# Design review: a minibinder for the Anaeromyxobacter anti-sigma-factor antagonist

Target, the anti-sigma-factor antagonist from Anaeromyxobacter: MLHLRLEHRNGALVVTPLAARLDAESAVELRTLIAGQAVGRRRVVVSLEHVATMDGSALAALISILKSMDPGAELRLARASPSVRALLARTRLDALFPTFDDEAAALGG

Starting minibinder: SEEEEEEEENKVEELSEEQEKEAKKLLKEMLSYLRKNDKKKAAESAKQLSKINPSQARILNEIGYFLLVIDSQ

Computed backbone of the complex, before any changes:
């Protein structure tokens, strides 16, 4: 079972997965746990502080969450590891998910 | 070999400025079609993206597969 920390800050939802790897099982859980909470929000921040690696299933979960949000709303990423940043860059998915060094930066814009 | 496949998948494609713009456009178009439940046009956008960025075709196909699984719930 995937454990999450949920926090409301500055009108945004901050979600922090407590897993080192986001894979197929945890990706489905992540999507299930936060998609309903993301509806109607202008900004959701997913903090990847604890996440060392992600795969295509995790990226699909993020896209599915973003799909459920209103057009113009943002799903922002904070504290992505070098491995995750490289994955986003080489797939060009960083065009869909603005990335920031920390939660304060992701909340500030 | 596995080493060659892994190295190719981790490689960032050297894209022209115009190709970078097109890749970002295709991703935003794909998301727009997904929101409209137009799976055919979303898949077409993803296919065009794979042609621009062929070293990432495997992970892009994986994303598409898992989107179908996740959204069928």
């Amino acid at each position: 079972m995937l454990h999450l920390r949920l926090e409301h800050r500055n009108g945004a939802l901050v979600v922090t997965p407590l897993a080192a790897r986001l894979d197929a099982e945890s990706a489905v859980e992540l999507r299930t746990l936060i998609a309903g909470q993301a509806v109607g929000r202008r900004r959701v921040v997913v903090s990847l502080e604890h996440v060392a690696t992600m795969d295509g299933s995790a990226l699909a979960a993020l896209i599915s969450i973003l799909k459920s949000m209103d057009p113009g709303a943002e799903l922002r990423l904070a504290r992505a590891s070098p491995s995750v940043r490289a994955l986003l860059a080489r797939t060009r998915l960083d065009a869909l998910f603005p990335t920031f060094d920390d939660e304060a930066a992701a909340l500030g814009g | 070999s596995e080493e060659e496949e892994e190295e190719e998948e981790n490689k960032v494609e050297e894209l022209s400025e115009e190709q970078e713009k097109e890749a970002k456009k295709l991703l935003k178009e794909m998301l727009s079609y997904l929101r409209k439940n137009d799976k055919k046009k979303a898949a077409e956008s993803a296919k065009q993206l794979s042609k621009i960025n062929p070293s990432q075709a495997r992970i892009l196909n994986e994303i598409g597969y898992f989107l179908l699984v996740i959204d069928s719930q």

The structures and binding effects described here, however plausible, are computed predictions and not measurements.

## Helix 2 and the loop that follows

Relative to the starting design, L27→F seems, in the model, to strongly disfavor complex formation. L27, in binder helix 2, rests against target R92, L93 and L96. With phenylalanine there, the binder cannot be placed reliably. The ring may be hard to accommodate in this sequence context, and the starting design remains the current lead.

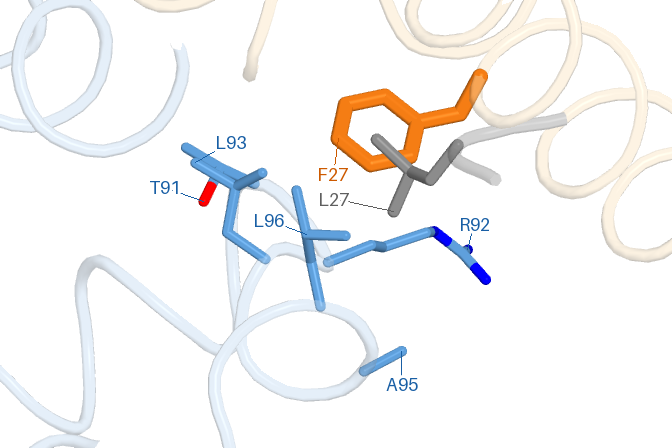
L27→F, with the old side chain gray, the new one orange, and target T91, R92, L93, A95 and L96 blue. Dashes in these pictures mark polar contacts in a single prediction; the discussion ignores those that don't recur across predictions.

N37→A is predicted to weaken binding greatly. This binder loop residue only grazes target K67, yet the variant has no dependable bound arrangement. So slight a contact does not explain the loss, though asparagine may help shape the loop.

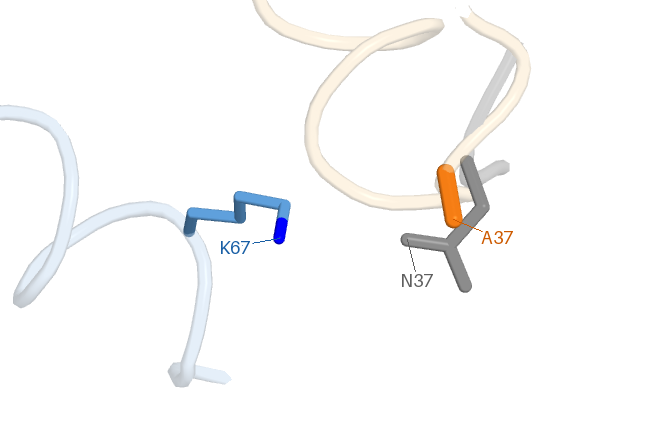
N37→A beside target K67.

## The faces meeting target R90 and K67

With V12→E/I59→T, modelled binding drops sharply. Binder loop residue V12 leans on target R90, whereas glutamate finds no lasting partner. In binder helix 4, I59 touches target G56 and L87, while threonine meets T91 instead. Hydrogen bonds from binder E9, N10 and E13 to target R90 or R92 also disappear. Both mutations remove nonpolar surface, and neither can be blamed alone.

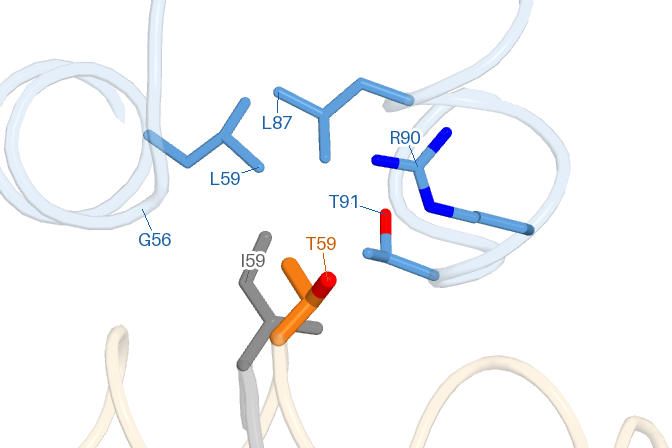
I59→T among target G56, L59, L87, R90 and T91.

For L34→E, the predicted effect on binding is strongly unfavorable. L34, in binder helix 2, lies against target K67. Glutamate could in principle pair with that lysine, but no credible complex emerges, suggesting that nonpolar contact with the lysine's carbon chain matters more here.

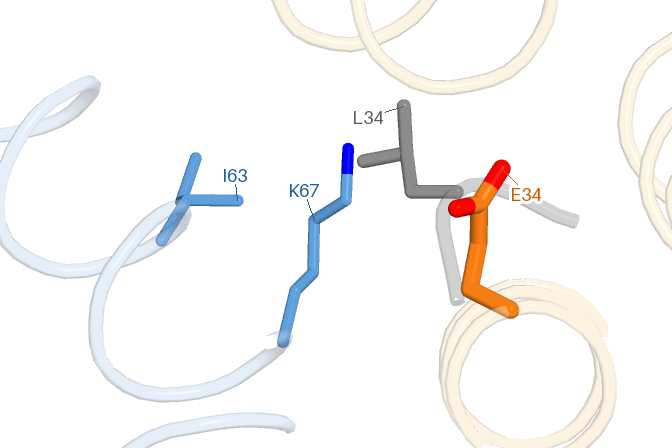
L34→E near target I63 and K67.

Q56→L, in the binder loop before helix 4, is expected to weaken binding substantially. Glutamine lies against target R90 and hydrogen-bonds to it. Leucine cannot make that bond and touches target T91 instead, while binder E9 also loses its bond to R90. New contacts from binder F66 to target A27 and V28 apparently do not compensate.

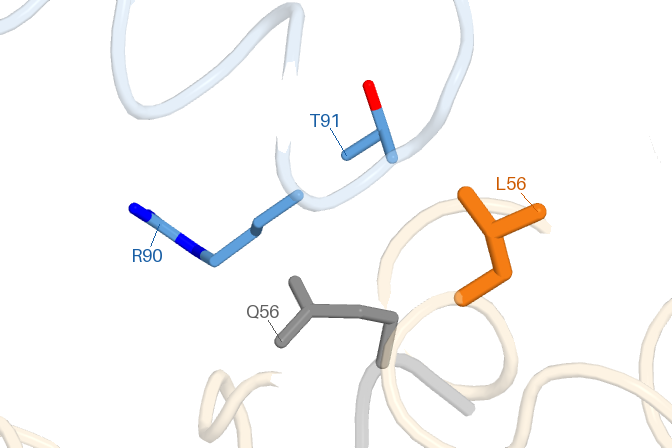
Q56→L beside target R90 and T91.

Against the current lead, I59→D appears in the prediction to heavily disfavor complex formation. Aspartate trades isoleucine's contacts with target G56 and L87 for a salt bridge to R90 and contact with T91. Meanwhile, binder E9, N10 and V12 lose their hold on R90. Together with the threonine variant, this suggests that a polar residue here unsettles the network around that arginine.

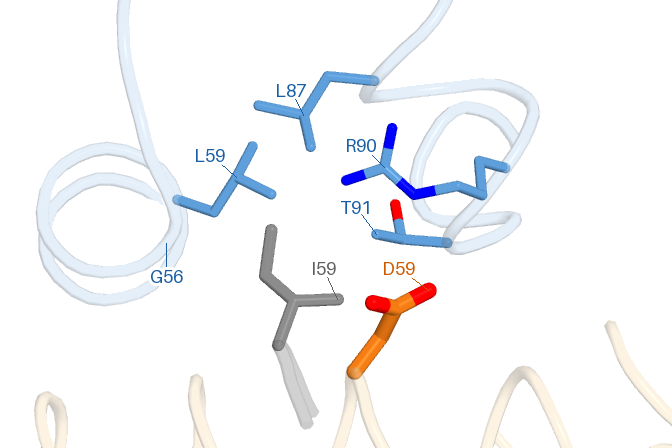
I59→D among target G56, L59, L87, R90 and T91.

## Helix 4 and the contacts around target R92

N53→M/I70→V strengthens predicted binding and becomes the current lead, so both mutations carry forward. Binder loop residue 53 exchanges a hydrogen bond to the target R90 backbone for packing against T91 and R92, which plausibly suits a flexible, nonpolar methionine. In binder helix 4, I70 contacts target R31, A60 and A61, but the shorter valine only brushes V28. Binder E62 gains a hydrogen bond to target S57, and binder F66 moves from target A24 to A27 and V28. Each mutation's share is unresolved.

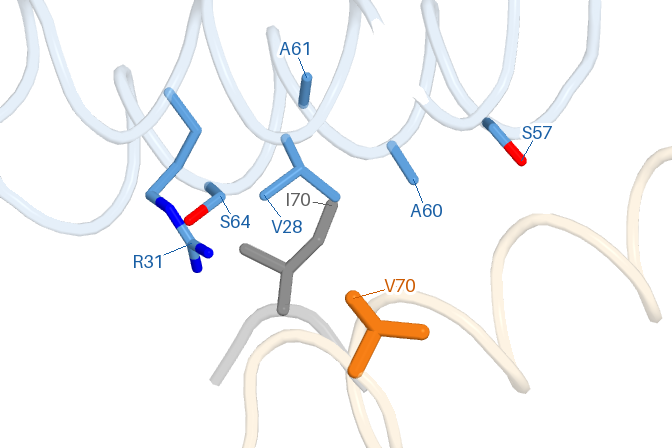
I70→V with target V28, R31, S57, A60, A61 and S64.

With L15→S/L31→F, computed binding falls. In binder helix 2, phenylalanine keeps leucine's contacts with target L66 and K67 and adds I63 and L96. Serine, however, gives up the contact between binder loop residue L15 and target R92, and binder E13 and E20 lose their bonds to that arginine. The losses around R92 may outweigh the extra packing.

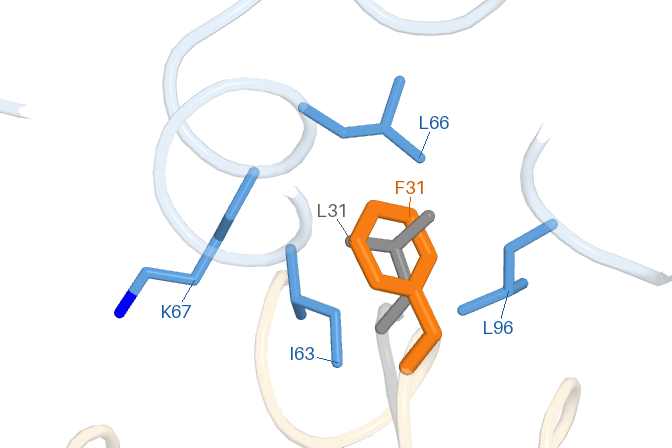
L31→F among target I63, L66, K67 and L96.

The prediction for M53→A/L67→Y is strongly unfavorable. Alanine loses methionine's contacts with target T91 and R92. L67, in binder helix 4, fits against target A60, I63 and S64, whereas tyrosine makes no stable contact. The binder shifts, drawing its L27 away from target L93 and L96. Lost reach at 53, excess bulk at 67, or both could be responsible.

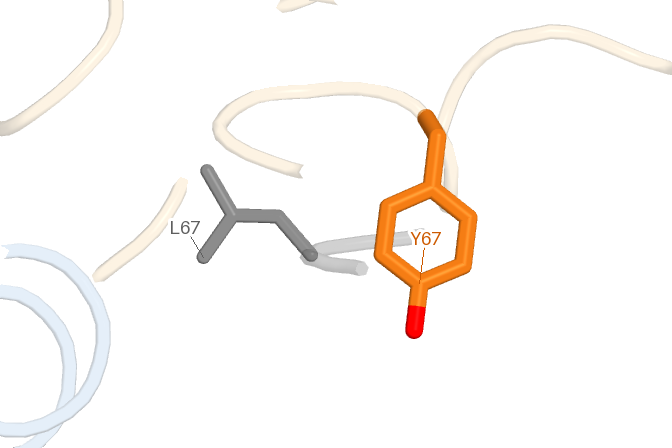
L67→Y, with the old binder superimposed on the new pose.

E20→R, in binder helix 2, greatly weakens modelled binding. Glutamate forms a salt bridge with target R92, and the variant yields no trustworthy placement. The likely cause is that reversing the charge turns attraction into repulsion.

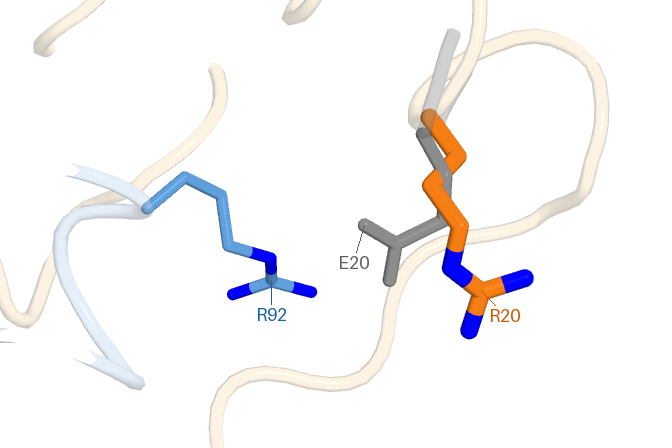
E20→R near target R92, with the variant superimposed on the earlier design's pose.

Compared with the current lead, L67→E is predicted to disfavor complex formation. Glutamate hydrogen-bonds to target S64 and forms a salt bridge with K67, but gives up leucine's contacts with target A60 and I63. Binder Q56 also loses its bond to target R90. Covering this nonpolar patch seems worth more than the new polar pairings.

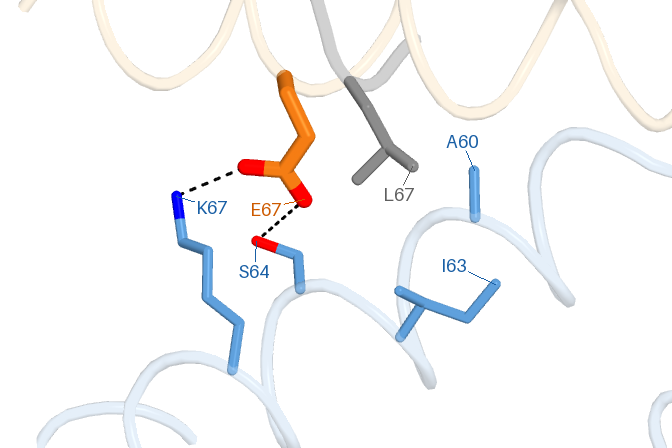
L67→E among target A60, I63, S64 and K67.

## The rim facing target R90 to A95

K11→V/E13→M leaves predicted binding about unchanged and is not carried forward. In this binder loop, K11 skims target R90 and E13 makes a backbone hydrogen bond to R92. Neither replacement holds a steady contact, while binder I59 gains contacts with target G56 and L87. The original loop contacts may be dispensable, or their loss may be offset.

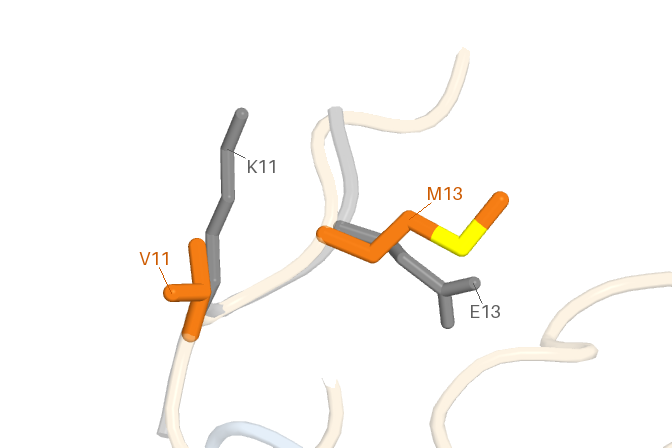
K11→V and E13→M in the binder.

With K24→L/Q56→H, expected binding drops steeply. K24, in binder helix 2, sits against target A95, while leucine only grazes R92 and A95. Histidine stays against target R90 but lacks glutamine's hydrogen bond, and binder L67 loses target A60 and S64. The missing bond echoes Q56→L, although either mutation could contribute.

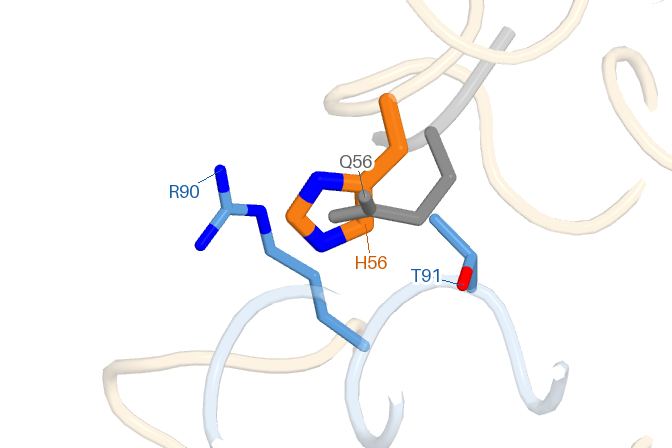
Q56→H beside target R90 and T91.

For M53→Q, the computed verdict is unfavorable. Methionine settles against target T91 and R92, whereas glutamine makes only glancing contact with them and R90. The side chains are similar in length, so this single mutation suggests that methionine's nonpolar character matters.

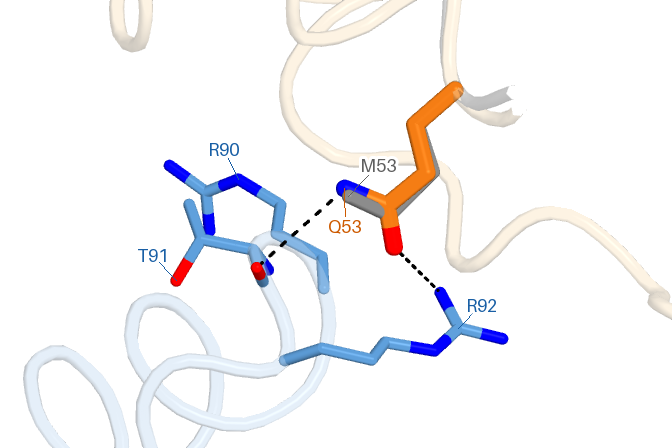
M53→Q beside target R90, T91 and R92.

## Helix 2 and the loop before helix 4

L27→F in the binder, now alongside M53 and V70, strengthens predicted binding and joins the current lead. Phenylalanine touches the same target residues as leucine, R92, L93 and L96, perhaps filling the space more fully. These contacts do not explain why the same mutation fares so badly in the starting design. M53 also touches target R92 and may help accommodate the ring, but its role is not separated from that of V70.

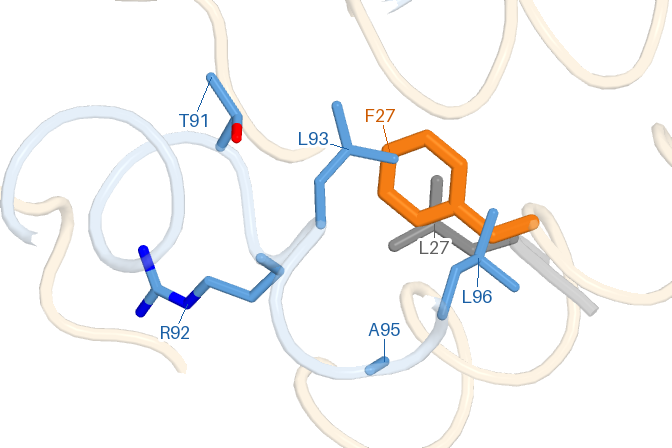
L27→F among target T91, R92, L93, A95 and L96.

Relative to this current lead, R35→Q/Q56→N seems, as modelled, to strongly disfavor complex formation. R35, in binder helix 2, hydrogen-bonds to the backbone of target L66, K67 and M69 and lies against K67 and P71. Glutamine retains only the packing against K67. Asparagine at 56 keeps the hydrogen bond to target R90 but loses T91. Losing arginine's grip on the end of the target helix is a plausible cause, though it is not tested alone.

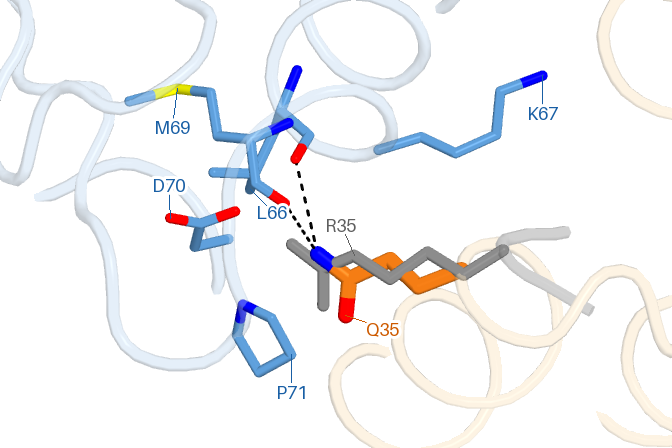
R35→Q beside target L66, K67, M69, D70 and P71.

## The whole interface

The best design carries L27→F/N53→M/I70→V. It is predicted to bind better than the starting design, and its interface is modelled with confidence.

Final sequence: SEEEEEEEENKVEELSEEQEKEAKKLFKEMLSYLRKNDKKKAAESAKQLSKIMPSQARILNEIGYFLLVVDSQ

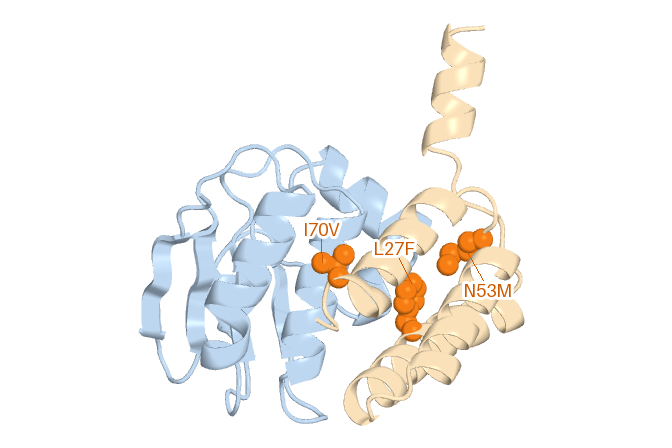
The final complex, with the target pale blue, the binder pale orange, and the changed side chains F27, M53 and V70 as orange spheres.

The predictions favor a binder that surrounds the target's R90 to L96 stretch with mixed chemistry. That means an acidic residue at 20 for target R92, methionine at 53 against T91 and R92, a hydrogen-bonding glutamine at 56 for R90, and nonpolar isoleucine at 59. Position 27 suits a hydrophobic side chain, with phenylalanine favored only in the background containing M53 and V70.

Along the target helix from A60 to K67, the predictions favor binder leucines at 34 and 67. They also support keeping binder N37 and, on less direct evidence, R35 for its bonds to the target backbone. Binder positions 11 and 13 appear more tolerant.

The changes to avoid are reversing the charge at 20, removing the hydrogen bond at 56, and placing acidic residues at 34, 59 or 67. At 59 and 67, predicted binding falls even though a new salt bridge forms.